# A helical minibinder against an Altiarchaeales ATPase

A methionine on one helix of an ATPase from an Altiarchaeales archaeon marked the site studied here, with charged side chains and a short loop nearby. The binder was a 76-residue minibinder. All structures and outcomes came from computational prediction, and actual binding may differ.

Target sequence: MMIKRVPSGITGLDNLIQGGFPDGFCILVSGPPGVGKTIFTLQFLMESARRGEAGVYITLDQRIKDLRNQAKQFGWNFHEYEMGGFVRFMRPSKGSAWNQNITETIKESKIHYEILPVIRDSVAEIDAKRLVIDSLSTLTLSLPRGFGDGEIRLFLKRLVDEVKSLGVTSIVTSDLPKNSKWLSRDGVSEFVCDGVIVLDDVVFGEDPVRILRIPKMRETEQDRKAHFFKITSDGIVVEV

Starting binder sequence: SDEELMRLYKEGLEIFEELIALENELEAAEDPDEELAELVEDIFSGFRVLFGALYKGEPQAKRVFREFLAEMKALR

Computed backbone of the complex, before any changes:
């Protein structure tokens, strides 16, 4: 049976992955801060919203206000989609209190015990077909300090399994230092996710250039070469 | 859809954008009003549910949404 694929929303990317993300996959998008991971995730959700399909954006790193402001720079006005139930931005917290520093909230809230119900409830509320978690690297900071690699792997596998059980196509992000040889901050996420996309920037002469690589995508003959991408007024554009 | 639906949509969006601005103020506050934050979230949930009903064409959806908007205007 032919595998169903959904459009990524990223110009040029679908040509590199046989027409789109396999439906229901959990995709890791990793890279250094400022490389374009947030834009990538917003563009991914805008695609589903335009198609009349709902999506949930769970932010652990940024304020919702900042996400909306970034989207506006590309002409992506999420307000109408949020009102219509096609997009829901969530900032997990214990109780109803809102804090300016979501990292501090994570330390106090035991989010690693509570993240799965939050995901499940928010997806169910709007019958979401897409999910973003930004970031998985921040979520793992909530794990008890005594956790070794085995406990971290078990947590990440359980999280990805639960996300996939909801039937959503999802992106989870991971922050990396510049010039990192790693695919994720934890060294594990790339093994439990169905696909991996790495965004990076390099200095070429005096100008930085951005590159995209796809080291992994299950059930896909992806193009593994490095591809240039640009951040334009219309979002990320991958050059093929 | 019809003229009444478009008018309700525009009125709803205006109120929704005011709600967004209030959410931003609560997010920025050092000591946010928790009761107000809960009310804001309840109103967001109301928009999501009632617009879902409008989109699906459920019976009475226009009337319920109109009443919801009237109540929100009274809270301004």
């Amino acid at each position: 049976m032919m595998i169903k694929r959904v459009p990524s929303g990223i110009t040029g990317l679908d040509n590199l992955i046989q027409g789109g993300f396999p439906d229901g996959f959990c995709i890791l998008v990793s890279g250094p801060p400022g490389v374009g991971k947030t834009i990538f995730t917003l563009q991914f959700l805008m695609e589903s919203a335009r198609r009349g399909e709902a999506g949930v954006y769970i932010t652990l790193d940024q304020r919702i206000k900042d996400l909306r402001n970034q989207a506006k720079q590309f002409g992506w006005n999420f307000h109408e989609y949020e009102m219509g139930g096609f997009v829901r931005f969530m900032r997990p917290s214990k109780g109803s209190a809102w804090n300016q520093n979501i990292t501090e909230t994570i330390k106090e809230s035991k989010i690693h015990y509570e993240i799965l119900p939050v995901i499940r409830d928010s997806v169910a509320e709007i019958d979401a077909k897409r999910l973003v978690i930004d970031s998985l690297s921040t979520l793992t900071l909530s794990l008890p300090r005594g956790f070794g690699d085995g406990e971290i792997r078990l947590f990440l596998k359980r999280l990805v399994d639960e996300v996939k059980s909801l039937g959503v196509t999802s992106i989870v992000t991971s922050d990396l230092p510049k010039n990192s040889k790693w695919l994720s901050r934890d060294g594990v996420s790339e093994f439990v996710c169905d696909g991996v996309i790495v965004l990076d920037d390099v200095v070429f002469g005096e100008d930085p250039v951005r590159i995209l690589r796809i080291p992994k995508m299950r059930e896909t003959e992806q193009d593994r070469k490095a591809h240039f991408f640009k951040i334009t007024s219309d979002g990320i554009v991958v050059e093929v | 859809s019809d003229e009444e639906l478009m008018r309700l949509y525009k009125e709803g969006l205006e109120i929704f954008e005011e709600l967004i601005a209030l959410e931003n103020e609560l997010e920025a506050a050092e000591d946010p009003d928790e009761e107000l934050a809960e009310l804001v979230e309840d109103i967001f949930s109301g928009f999501r549910v009632l617009f879902g009903a409008l989109y699906k064409g459920e019976p009475q959806a226009k009337r319920v949404f109109r009443e919801f908007l009237a109540e929100m205007k009274a809270l301004r």

Initially, the binder's first helix laid Y9, L13 and F16 against that methionine, target M83, while F47 and F51 reached it from the second helix. Farther along the first helix, binder E23 and E27 paired with target R68 and R91. Each trial was built on and compared with the current lead, the best design up to that point.

## The methionine patch and the basic edge

In trial 1, it seemed from the prediction that F16N+F51Y lowered affinity for the target. Binder F16 had rested on target E82 and M83, and binder F51 on target M83 and G84. Both replacements added polarity around the methionine, but the variant could not be placed reliably, and their effects were not separable.

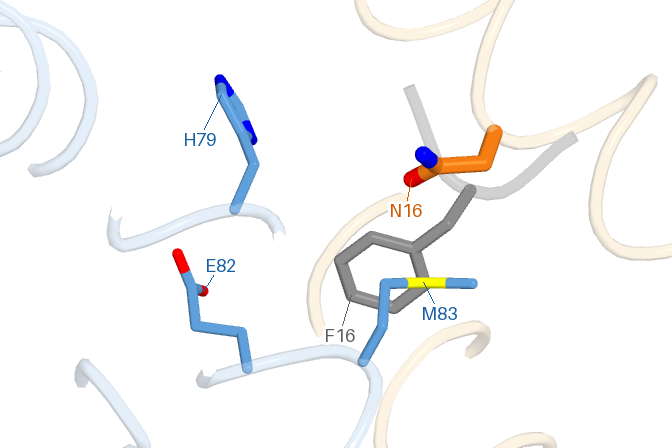
F16N beside target H79, E82 and M83, with the old side chain in gray, the new one in orange and target residues in blue. In every panel, a dashed line is a polar contact in that particular model; only those that persist from model to model count as bonds in the text.

In the F16Y variant of trial 2, predicted recognition of the target was poorer. The binder kept an aromatic ring where it had met target E82 and M83, yet no dependable binding arrangement emerged. The added hydroxyl may have lacked room or a hydrogen-bonding partner.

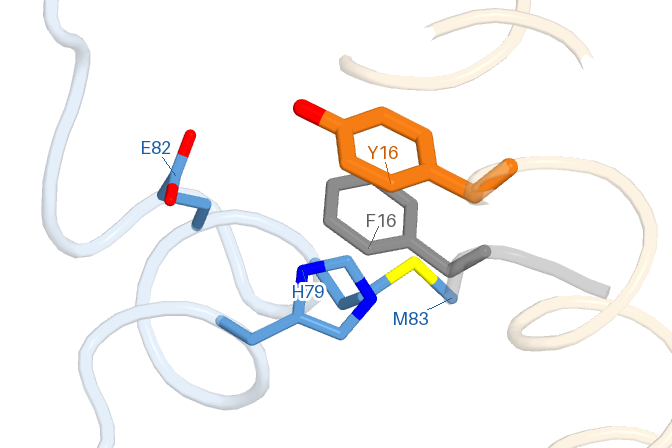
F16Y with target H79, E82 and M83.

Trial 3 placed E27L+R48A on the binder, and computed binding fell relative to the current lead. Binder E27 had formed a salt bridge with target R91 and a hydrogen bond to the backbone of target I64. Binder R48 had paired with target E125, though close to the like charge of target R88. The new nonpolar side chains could supply none of these bonds, and the variant's position was uncertain.

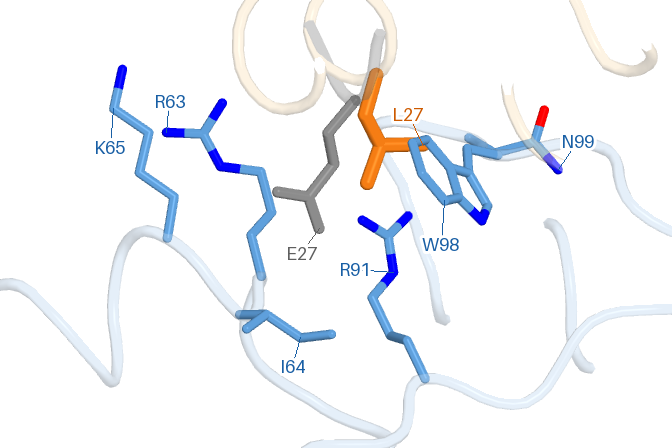
E27L laid onto the earlier pose, near target R63, I64, K65 and R91.

In trial 4 the binder was altered by A28Y, and its modelled grip on the target loosened. Binder A28, at the end of the first helix, had made no consistent contact. With no trustworthy complex for the bulkier tyrosine, the contacts left the loss unexplained.

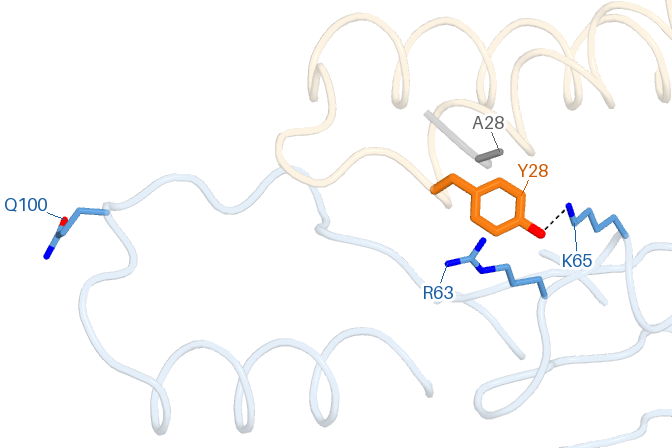
A28Y near target R63, K65 and Q100.

With E23Q+F44K in trial 5, predicted binding came out weaker than for the current lead. Binder E23 had paired with target R68 and leaned on target W98, whereas binder F44 had no regular target partner. Either losing the acid or putting a charge in place of a hydrophobic ring could have been responsible. The geometry remained unresolved, and the starting design stayed the lead.

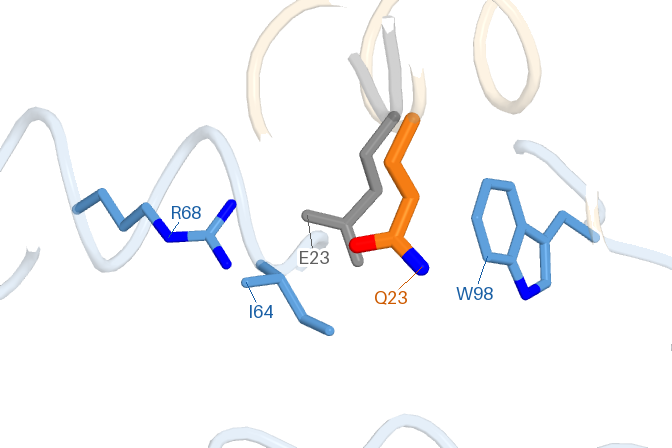
E23Q laid onto the earlier pose, near target I64, R68 and W98.

In trial 6, E23D appeared to raise predicted affinity. The shorter acid gave up the contact with target W98 but kept the salt bridge to target R68 and added another to target K94. Binder N24 also gained a hydrogen bond to target R68, while binder S45 lost its bond to target E125. A compact negative side chain seemed to suit this basic edge, and E23D was carried forward.

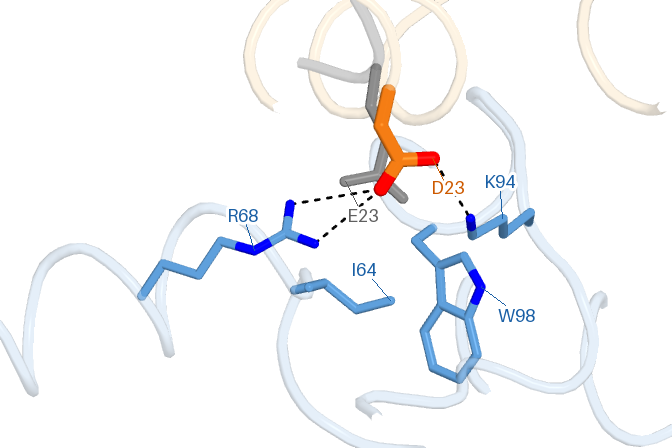
E23D among target I64, R68, K94 and W98.

## The helical face around target H79

In the L13Y+E17H variant of trial 7, computed recognition was far poorer. Binder L13 had fitted against target H79, E80 and M83, and binder E17 against target H79. Two new rings may have crowded this stretch of helix, but no credible complex was available to show it or to implicate either replacement.

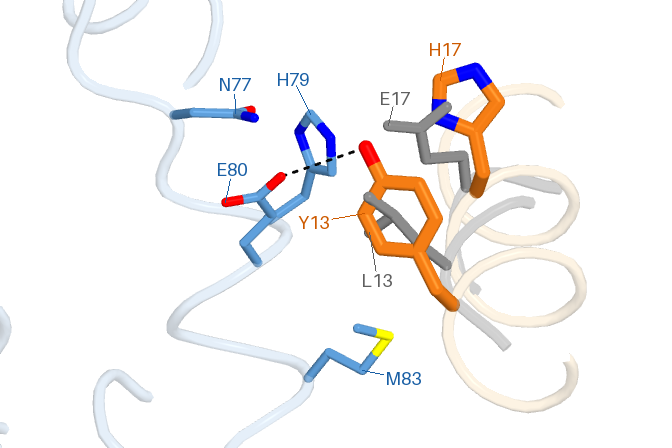
L13Y+E17H beside target N77, H79, E80 and M83.

Trial 8 introduced F16N+L26I, and expected binding was down against the current lead. Binder F16 had covered target E82 and M83, while binder L26 no longer touched the target consistently. The variant had no well-defined placement. Removal of the ring was the likelier cause, although this pair did not isolate it.

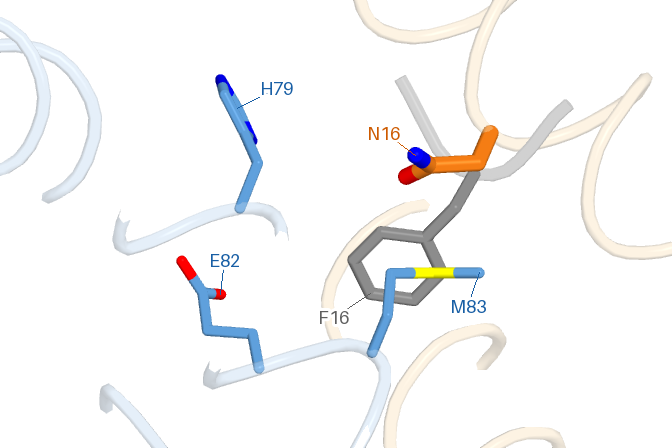
F16N next to target H79, E82 and M83.

The binder received F16N+E30A in trial 9, which greatly loosened its predicted hold. Besides the ring that met target E82 and M83, this removed the acid of binder E30, a loop residue that had hydrogen-bonded to target Q100. The new complex was too uncertain to divide the loss between them.

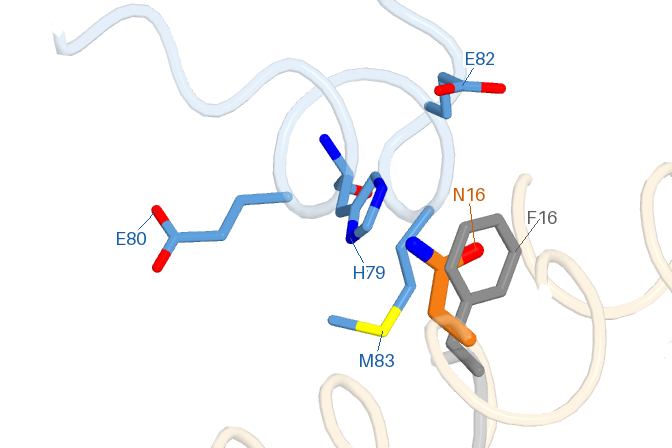
F16N laid onto the earlier pose, with target H79, E80, E82 and M83.

## The target's G85 loop and the adjoining helix

With G52R in trial 10, modelled binding was stronger than for the current lead. The glycine, in the binder's second helix, had lacked any stable contact. Arginine reached the backbone of target G85 and I126, hydrogen-bonding to both, and lay against target F86. Its length and its ability to donate hydrogen bonds to backbone carbonyls probably explained the gain, and replacing glycine may also have steadied the helix. G52R joined E23D in the lead.

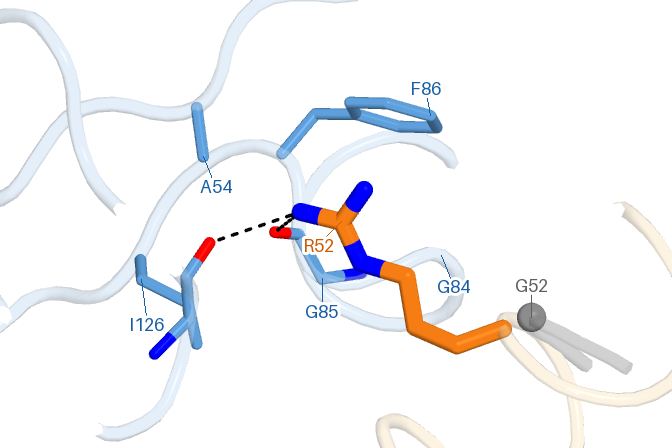
G52R with target A54, G84, G85, F86 and I126.

In trial 11, F16L seemed to leave predicted affinity much lower. Binder F16 now spanned target H79, E82 and M83, and the leucine variant found no convincing position on the target. Since leucine is also nonpolar, the result suggested that the ring's size and flat shape mattered as well.

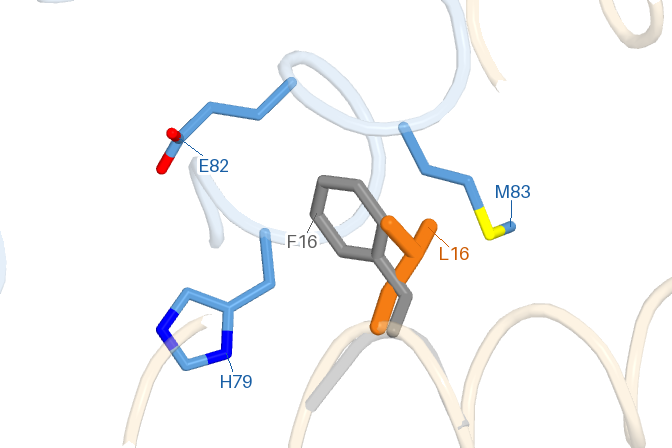
F16L laid onto the earlier pose, beside target H79, E82 and M83.

The L13N variant of trial 12 was predicted to recognize the target less well. Binder L13 had nestled against target E80 and M83, and asparagine exchanged this for a hydrogen bond to target H79. Elsewhere, binder R52 lost contact with target F86, while binder E27 gained packing against target R91. The new polar bond apparently did not repay the lost nonpolar fit.

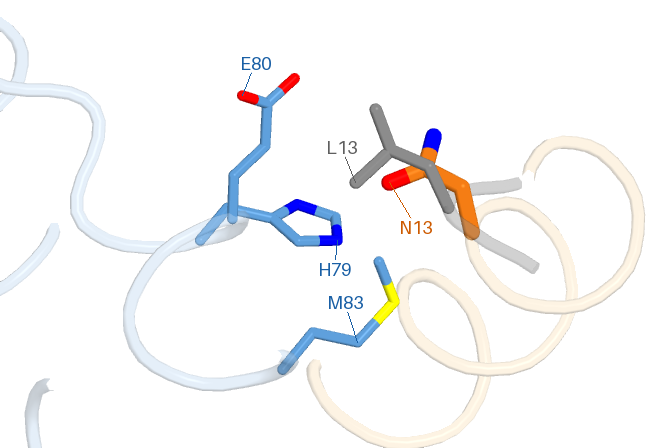
L13N with target H79, E80 and M83.

Trial 13 put F16N alone on the binder, and computed binding fell far below that of the current lead. Without the ring across target H79, E82 and M83, no reliable complex formed in the model. This isolated the replacement and, together with the tyrosine and leucine results, pointed to a need for a broad, wholly nonpolar ring.

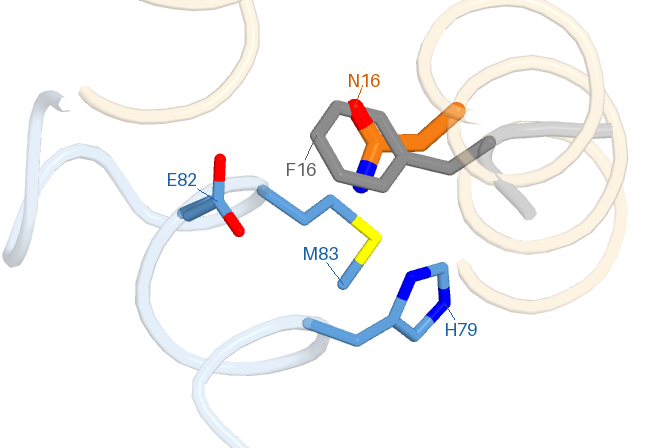
F16N alongside target H79, E82 and M83.

## The binder's second helix and the target's E80 edge

In trial 14 the binder was changed by L50F, and its predicted grip tightened. Neither side chain at this second-helix position made steady contact with the target. However, binder R48 lost its contact with the like-charged target R88 and bonded to the backbone of target E125. Binder P32 also settled on target G95, and binder E27 packed against target R91. The larger side chain may have acted indirectly, by adjusting the binder's own packing. L50F was kept.

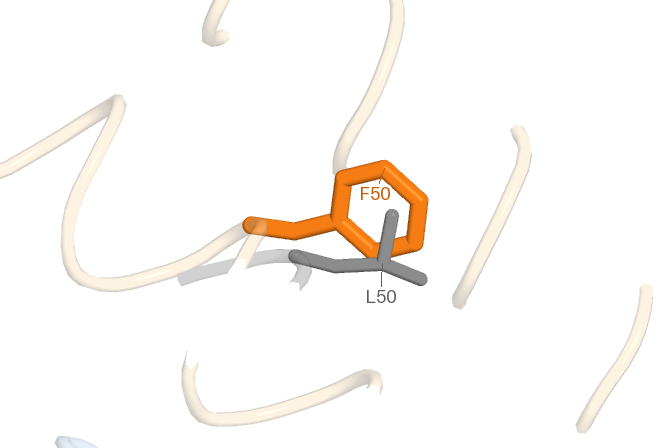
L50F, with no target residue close enough to be drawn.

With Y9R+L22M in trial 15, binding was computed to be stronger than for the current lead. Binder Y9 had hydrogen-bonded to target E80 and touched target M83, whereas arginine formed a salt bridge with that glutamate. Binder position 22 had no lasting target contact before or after. New backbone hydrogen bonds linked binder E30 to target S96 and binder R48 to target M83. The charge pair was a plausible source of the gain, but neither replacement was tested alone. Both were retained.

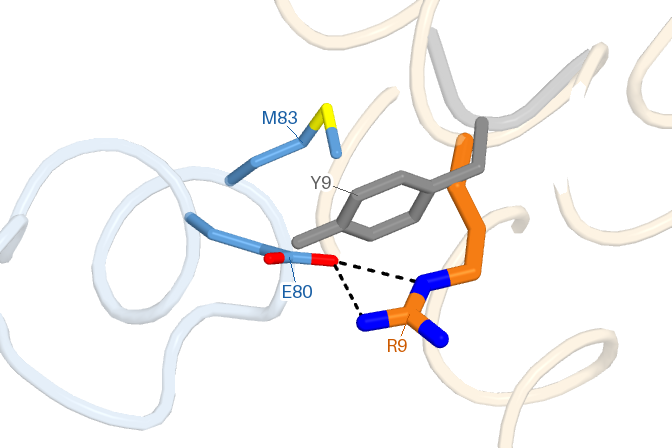
Y9R beside target E80 and M83.

## The whole interface

The best design overall carried Y9R+L22M+E23D+L50F+G52R. It was predicted to bind far better than the starting design, with a confidently modelled interface.

Final binder sequence: SDEELMRLRKEGLEIFEELIAMDNELEAAEDPDEELAELVEDIFSGFRVFFRALYKGEPQAKRVFREFLAEMKALR

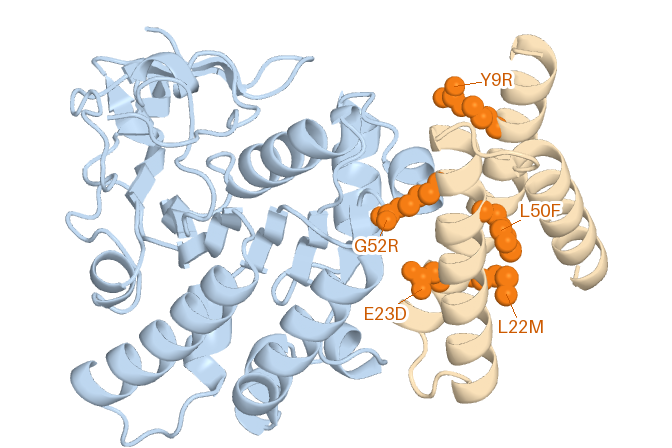
The final complex, with the target in pale blue, the binder in pale orange and the side chains that differ from the start as orange spheres.

## What the target asked of a binder

The predictions favored a nonpolar center around target H79 and M83. Binder position 16 called for phenylalanine, and leucine suited position 13, with binder F47 and F51 covering the methionine from the second helix.

Around this center, the models favored complementary charge. A short acid at binder position 23 faced target R68, although its link to target K94 did not persist in the final complex. Binder E27, E41 and R48 paired with target R91, R88 and E125, and binder R9, introduced together with M22, met target E80. Position 52 favored a long hydrogen-bond donor able to reach the backbone around target G85 and I126. Phenylalanine was preferred to leucine at position 50, away from the interface.

The predictions argued against asparagine, leucine or tyrosine at binder position 16, asparagine at 13 and tyrosine at 28. Removing the charges at positions 23, 27 and 48, or adding rings at 13 and 17, also looked unfavorable, though that evidence came only from paired replacements.